Engineer: The target is NudI, a bacterial nucleoside triphosphatase, and the binder is a 73-residue minibinder.

Target sequence: MRQRTIVCPIIQNNGAYLLCKMASDRGVFPGQWALSGGGMEPGETMEEALRREIREELGERLEITAVKPWAFRDDIRVKTYADGTTEQIYMIYLIFDCLSANRDVTFNEEFQDIAWVTRESLNTLDLNEATRLTFTQKGLL

Starting binder: QLPSAAFLASLSEEDKEAFRQFVEILDRAKAAPGDPALRYEFRAQLRQILRTGFKDPEAFKYARELFSDFKDR

Predicted starting complex, target first:
């Protein structure tokens, strides 16, 4: 079973958390809200991977001023590829507390929308299961 | 799900060319050694085509799925 390490930023600015609405056209996540994040590449440190994923998914103008490791979690996922083949993957999620100096997001093809939401508004969003577990573990839900 | 040959043939000439370029870069990326700088460059090129190269939304969705699969494998 192949392993993947996923870096996942919880980005906060001025009391609000960044959530991203998944593109709903092919996914297990039909328009649900999630944290951004992605796989580490060979040769990267955790912070290098995190900052690269933020740059790729959320754009160059989002200014990250702090990065702190917070928690980790694992899961076994089944990936179905475009050619119809499937794979079991052991997923390791490394979760970081992040602060941004601004809210200037230019999101990429992974998402259809973004929102900055207060803690009190988290329960109003259709969060995907992984993101809901993360915020519950953090004591915000 | 893979698009049909009929669907691919139905694309505009601009979308056919964008898809051809996308697949060529993707195939080069799959054949390349595991160099971090080279992988970053291929990802940037593929993302640029996704950002601006497709007008047909189904062509975009399929290309995006191929890119996601490449990143995941």
């Amino acid at each position: 079973m192949r392993q993947r390490t996923i870096v996942c930023p919880i980005i906060q600015n001025n009391g609000a958390y960044l959530l991203c609405k998944m593109a709903s056209d092919r996914g297990v996540f039909p328009g649900q809200w999630a944290l951004s994040g992605g796989g580490m590449e060979p040769g990267e440190t955790m912070e290098e991977a995190l900052r690269r994923e933020i740059r790729e998914e959320l754009g160059e103008r989002l200014e990250i001023t702090a990065v702190k490791p917070w928690a980790f979690r694992d899961d076994i996922r089944v990936k179905t590829y475009a050619d119809g083949t499937t794979e079991q993957i052991y997923m390791i999620y490394l979760i970081f507390d992040c602060l941004s100096a601004n809210r200037d997001v230019t999101f990429n093809e992974e998402f259809q929308d973004i929102a900055w939401v207060t803690r009190e508004s988290l329960n109003t969003l259709d969060l995907n299961e992984a993101t809901r577990l993360t915020f519950t573990q953090k004591g915000l839900l | 799900q893979l698009p049909s040959a009929a669907f691919l043939a139905s694309l505009s000439e601009e979308d056919k060319e964008a898809f051809r370029q996308f697949v060529e870069i993707l195939d080069r990326a799959k054949a390349a050694p595991g160099d971090p700088a080279l992988r970053y460059e291929f990802r940037a090129q593929l993302r640029q085509i996704l950002r601006t190269g497709f007008k047909d939304p189904e062509a975009f969705k399929y290309a995006r799925e191929l890119f996601s699969d490449f990143k995941d494998r």

What is the site like?

Analyst: It is highly charged. Target Glu41, Glu56, Glu109 and Glu110 supply acidic groups, while Arg4, Arg26 and Lys79 supply basic ones, with Tyr81 and Ala82 near Lys79. The binder meets it mainly through helices 3 and 4. All structures and outcomes here are computer predictions, with no binding measurements behind them.

Engineer: The first trial is D72R, at the end of helix 4. How does it fare?

Analyst: It is computed to be strongly unfavorable. Binder Asp72 forms salt bridges with target Arg4 and Lys79, and with arginine there is no reliable placement on the target. Putting a positive charge among these basic residues probably turns attraction into repulsion.

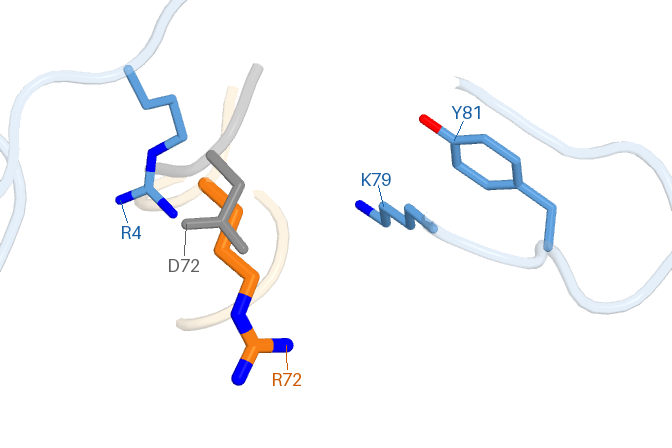
D72R is shown with the old side chain in gray, the new one in orange, and target Arg4, Lys79 and Tyr81 in blue. Dashes in these pictures mark polar contacts in a single prediction; the text follows the consensus of the predictions, so the two can differ.

Engineer: What about E65K, D69V and K71E, all on helix 4?

Analyst: Together they are expected to hurt badly. Binder Glu65 pairs with target Arg26, Asp69 with target Lys79, and Lys71 with target Glu110. The mutations reverse or remove each of those charges, and the binding pose becomes uncertain. The blame cannot be divided among them.

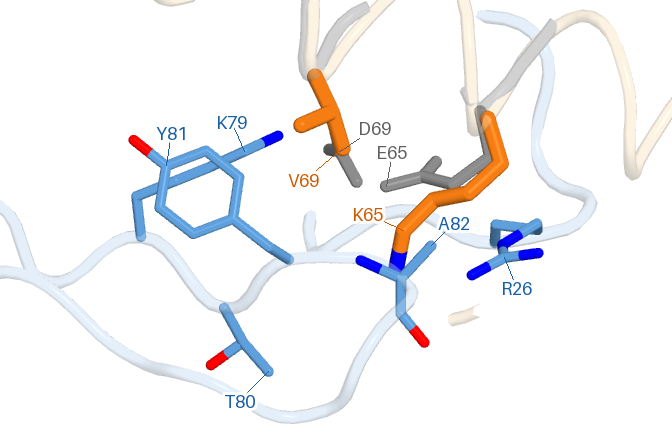
E65K and D69V are laid onto the earlier pose beside target Arg26, Lys79 and Tyr81.

Engineer: And Q1L, at the binder's N-terminus?

Analyst: Essentially no change is expected, so it is not kept. Binder Gln1 only grazes target Ala82, and leucine makes no lasting contact, so there seems little to lose.

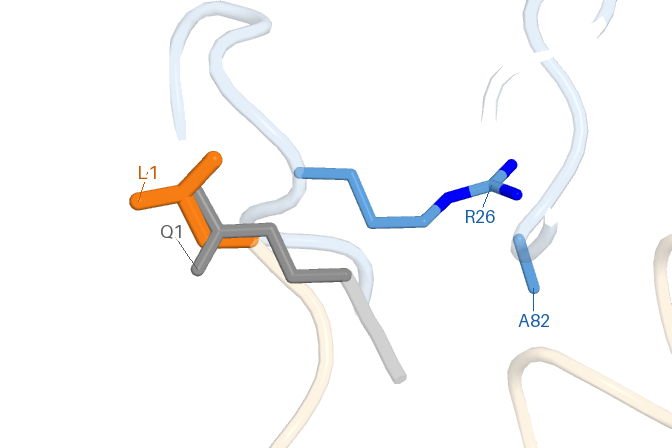
Q1L is shown with target Arg26 and Ala82.

Engineer: Next come L2K, D69G and R73L.

Analyst: That set is computed to be very unfavorable. In the working design, still the starting one, Leu2 rests on target Ala82, Asp69 bridges to target Lys79, and Arg73 lies against target Tyr81 while pairing with Asp83. The variant has no convincing pose, perhaps because it gives up these neighboring holds at once. Glycine also tends to weaken a helix.

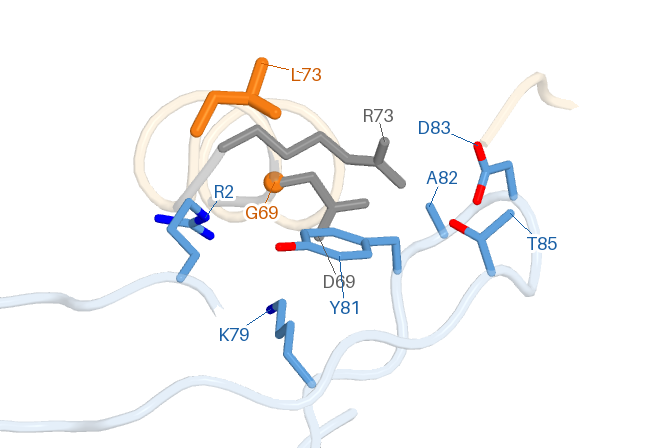
R73L and D69G are overlaid on the earlier pose near target Lys79, Tyr81 and Asp83.

Engineer: How about A5P in helix 1, with Y40R and I49Q in helix 3?

Analyst: The combination is computed to be roughly neutral and is set aside. Binder Tyr40 leans on target Arg52, whereas arginine finds no regular partner, and binder Arg47 loses its contact with target Glu56. Positions 5 and 49 stay out of the interface. The contacts don't explain why those losses cost so little.

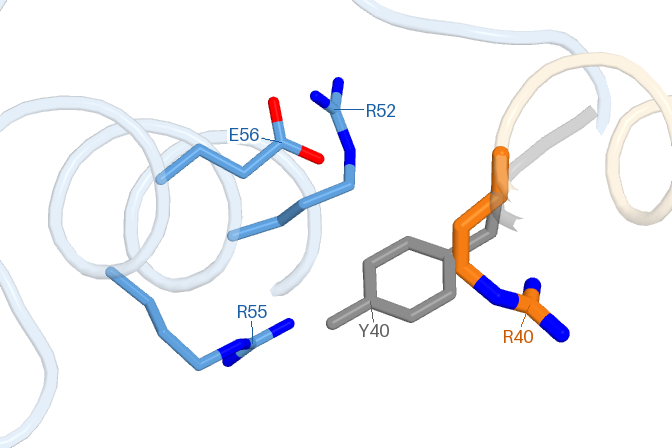
Y40R is shown with target Arg52, Arg55 and Glu56.

Engineer: What happens with Q1E, R47K and D69L?

Analyst: They are expected to hurt a great deal. Binder Arg47 bridges target Glu56 and Glu109, and lysine keeps the charge with less reach. Leucine cannot replace the pairing of binder Asp69 with target Lys79. Gln1 hardly participates, so I suspect the other two, but no dependable pose remains to inspect.

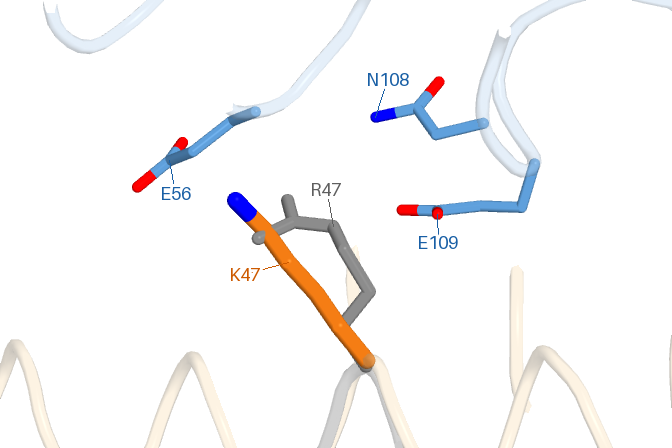
R47K is placed on the earlier pose beside target Glu56 and Glu109.

Engineer: Now F19W, in helix 2.

Analyst: This is expected to help, and it enters the working design. Neither aromatic side chain makes steady contact with the target. The larger ring might improve the binder's own packing, but the interface offers no explanation.

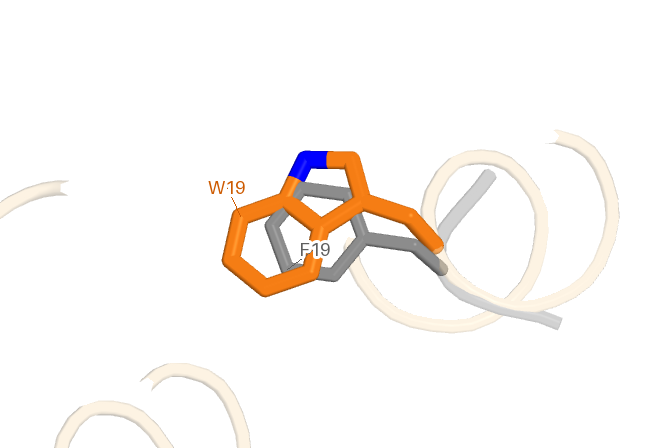
F19W is shown with no target residue close enough to draw.

Engineer: On that background, what do P36V and R43K in helix 3 do, along with S68N in helix 4?

Analyst: The trio is computed to be favorable, and all three are carried forward. Binder Pro36 only brushes target Pro42, while valine sits against Glu41 and Glu44. Binder Lys43 keeps the arginine's salt bridges to target Glu41 and Glu56. Where binder Ser68 skims target Lys79, the longer asparagine hydrogen-bonds to Asp25 and lies against Arg26. These gains may outweigh lost bridges from binder Asp72 to target Arg4 and binder Arg73 to target Asp83, though no single mutation can be credited.

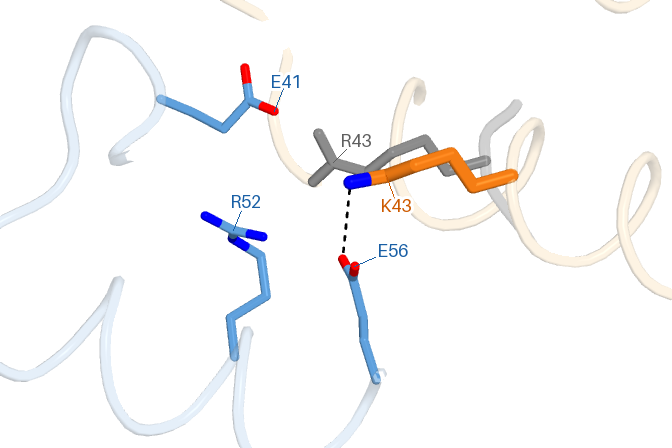
R43K is shown with target Glu41, Arg52 and Glu56.

Engineer: What of R39K, in helix 3?

Analyst: It is expected neither to help nor to hurt, and Arg39 stays. Lysine preserves the salt bridge to target Glu41 and also packs against it, suggesting that either positive side chain serves.

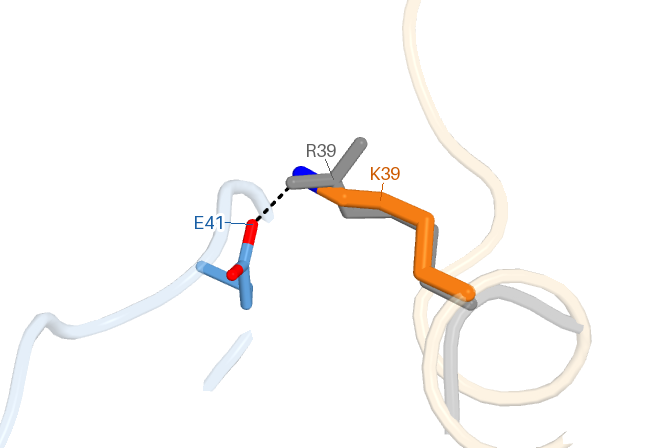
R39K is shown beside target Glu41.

Engineer: And L46I, further along that helix?

Analyst: That mutation is computed to be strongly favorable and joins the working design. Neither residue holds a contact with the target, although binder Asp69 now packs against target Ala82. Isoleucine, which branches closer to the backbone, may adjust how the helices sit, but the contacts don't account for so large a gain.

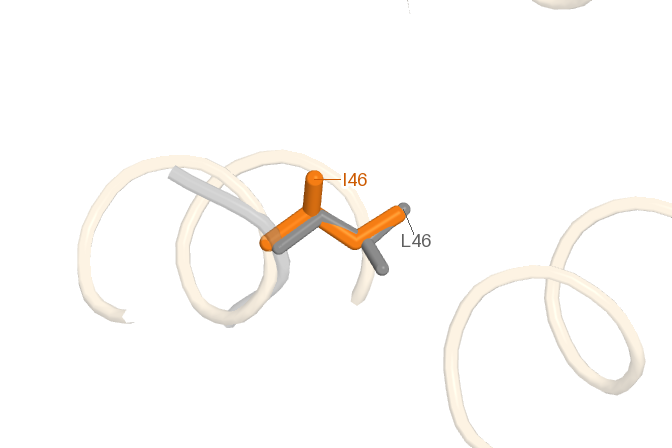
L46I is shown without any target residue in drawing range.

Engineer: The next trial combines Y40R, N68S and K71F.

Analyst: Expect it to hurt severely. Binder Tyr40 now lies on target Arg52 and Glu56, Asn68 bonds to target Asp25, and Lys71 bridges target Glu109 and Glu110. With all three replaced, the pose is in doubt. Earlier variants tolerate Arg40 and Ser68, which casts suspicion on the uncharged phenylalanine without isolating it.

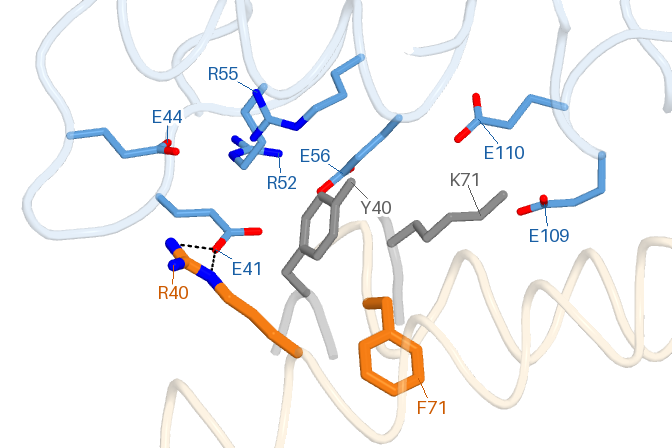
Y40R and K71F are shown with target Arg52, Glu56, Glu109 and Glu110.

Engineer: What about K43Y, K71H and R73Y?

Analyst: These are computed to be highly unfavorable. Binder Lys43 and Lys71 both pair with target glutamates, and Arg73 rests on target Tyr81. Tyrosine is neutral and histidine mostly so, and the lost positive charge plausibly explains why no clear pose emerges.

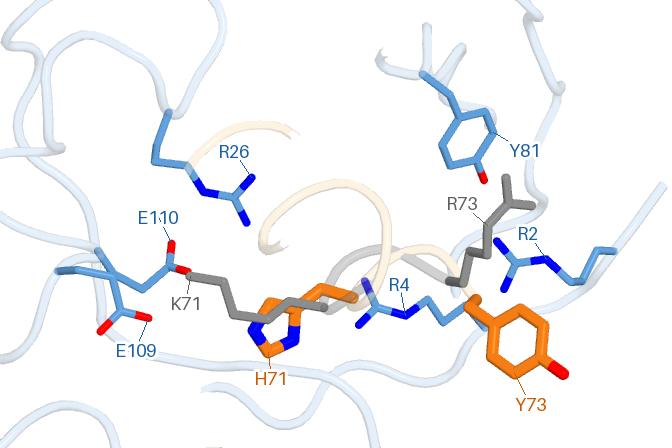
K71H and R73Y are superimposed on the earlier pose near target Tyr81, Glu109 and Glu110.

Engineer: How do L2K, R47L and R64N compare with the working design?

Analyst: They are expected to hurt heavily. Binder Arg47 and Arg64 converge on target Glu109 and also bridge to Glu56 and Asp25, respectively, while Leu2 covers target Ala82 and Asp83. Shorter, neutral replacements for the arginines cannot form those bridges, a likely reason the placement becomes unreliable, though Lys2 may contribute.

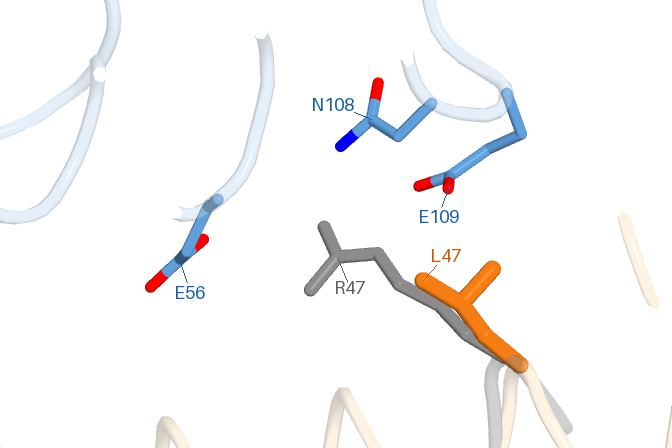
R47L is laid onto the earlier pose beside target Glu56 and Glu109.

Engineer: And R39L by itself?

Analyst: It is computed to be unfavorable, so it is dropped. Leucine still touches target Glu41 but cannot form a salt bridge. Binder Lys43 also loses its bridge to Glu41, and binder Arg64 lets go of target Glu109. Since lysine is tolerated at 39, charge appears to be what counts there.

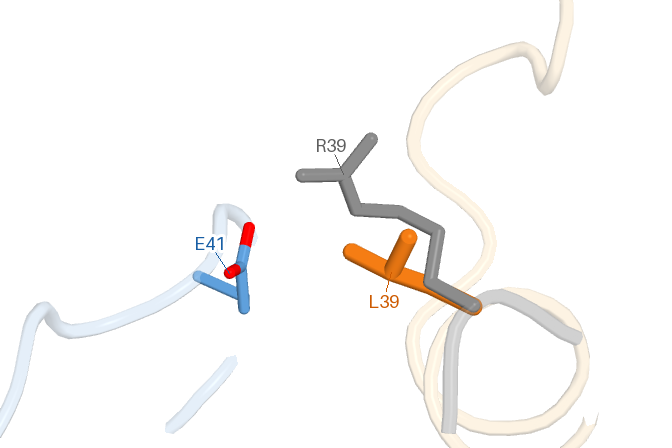
R39L is shown next to target Glu41.

Engineer: What do L2K, Y40R and K43P do together?

Analyst: The expectation is that they hurt considerably. They replace the packing residues Leu2 and Tyr40 and remove binder Lys43's bridges to target Glu41 and Glu56. Proline may also distort helix 3. No trustworthy pose survives to separate these effects.

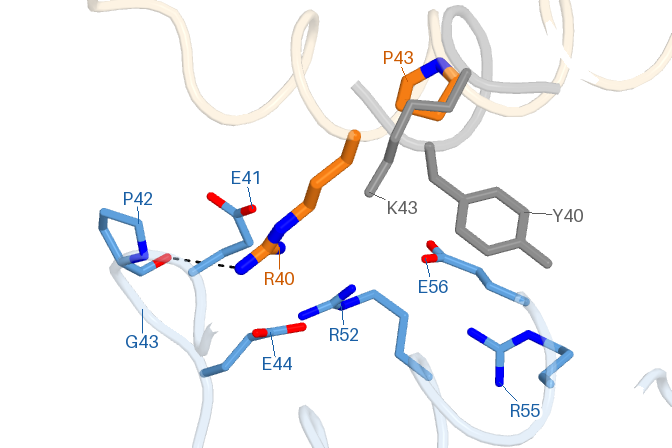
Y40R and K43P are shown with target Glu41, Arg52 and Glu56.

Engineer: What about D69Y, in helix 4?

Analyst: On its own, it is computed to be sharply unfavorable. Binder Asp69 bridges to target Lys79, nestles against Tyr81 and Ala82, and hydrogen-bonds to the Ala82 backbone. With tyrosine the binder finds no settled position. Valine, glycine and leucine here also belong to much poorer variants, so lost negative charge is a better common explanation than bulk.

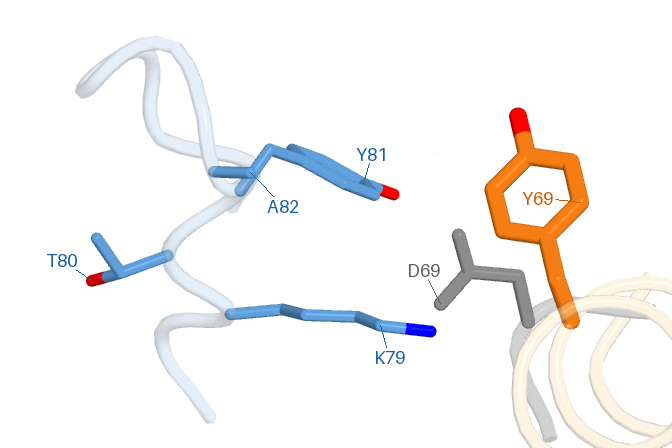
D69Y is shown with target Lys79, Tyr81 and Ala82.

Engineer: And P33E in a loop, with F42L and Q48K in helix 3?

Analyst: This group is expected to help and is adopted. Binder Glu33 just reaches target Pro42, which the proline does not, and positions 42 and 48 remain outside the interface. Binder Asp69 loses its packing on target Ala82, and binder Asp72 its backbone bond to target Arg2, so the contacts leave the gain unexplained.

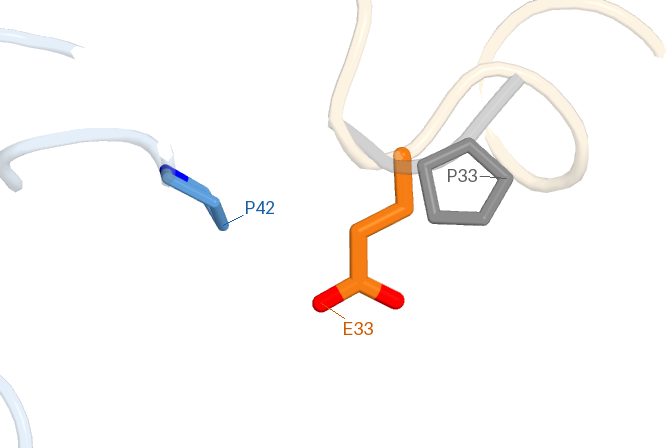
P33E is shown near target Pro42.

Engineer: Which design is best overall?

Analyst: The one carrying F19W, P33E, P36V, F42L, R43K, L46I, Q48K and S68N. It is computed to be far more favorable than the start, with a confidently predicted interface.

Final binder: QLPSAAFLASLSEEDKEAWRQFVEILDRAKAAEGDVALRYELKAQIRKILRTGFKDPEAFKYARELFNDFKDR

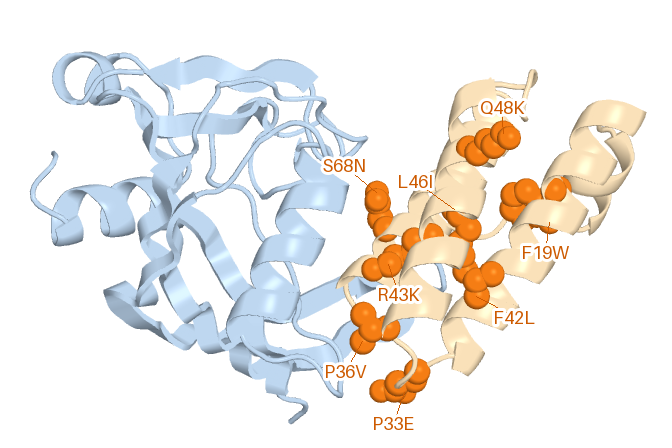
The final complex shows the target in pale blue, the binder in pale orange and the changed side chains as orange spheres.

Engineer: So what does this target want from a binder?

Analyst: The predictions favor matched charges. Binder positions 39 and 43 suit lysine or arginine, facing target Glu41 and, for 43, Glu56. Arg47, Arg64 and Lys71 gather around target Glu109, although their evidence comes only from combined mutations. Aspartates at binder 69 and 72 answer target Lys79, and even a single replacement at either is computed to be very unfavorable.

Around these, binder Asn68 offers a hydrogen bond to target Asp25, while Leu2, Val36, Tyr40 and Arg73 supply packing. Away from the interface, the predictions favor Trp19 and especially Ile46. They argue against neutralizing the basic residues that face glutamates, removing the acid at 69, or placing a positive charge at 72.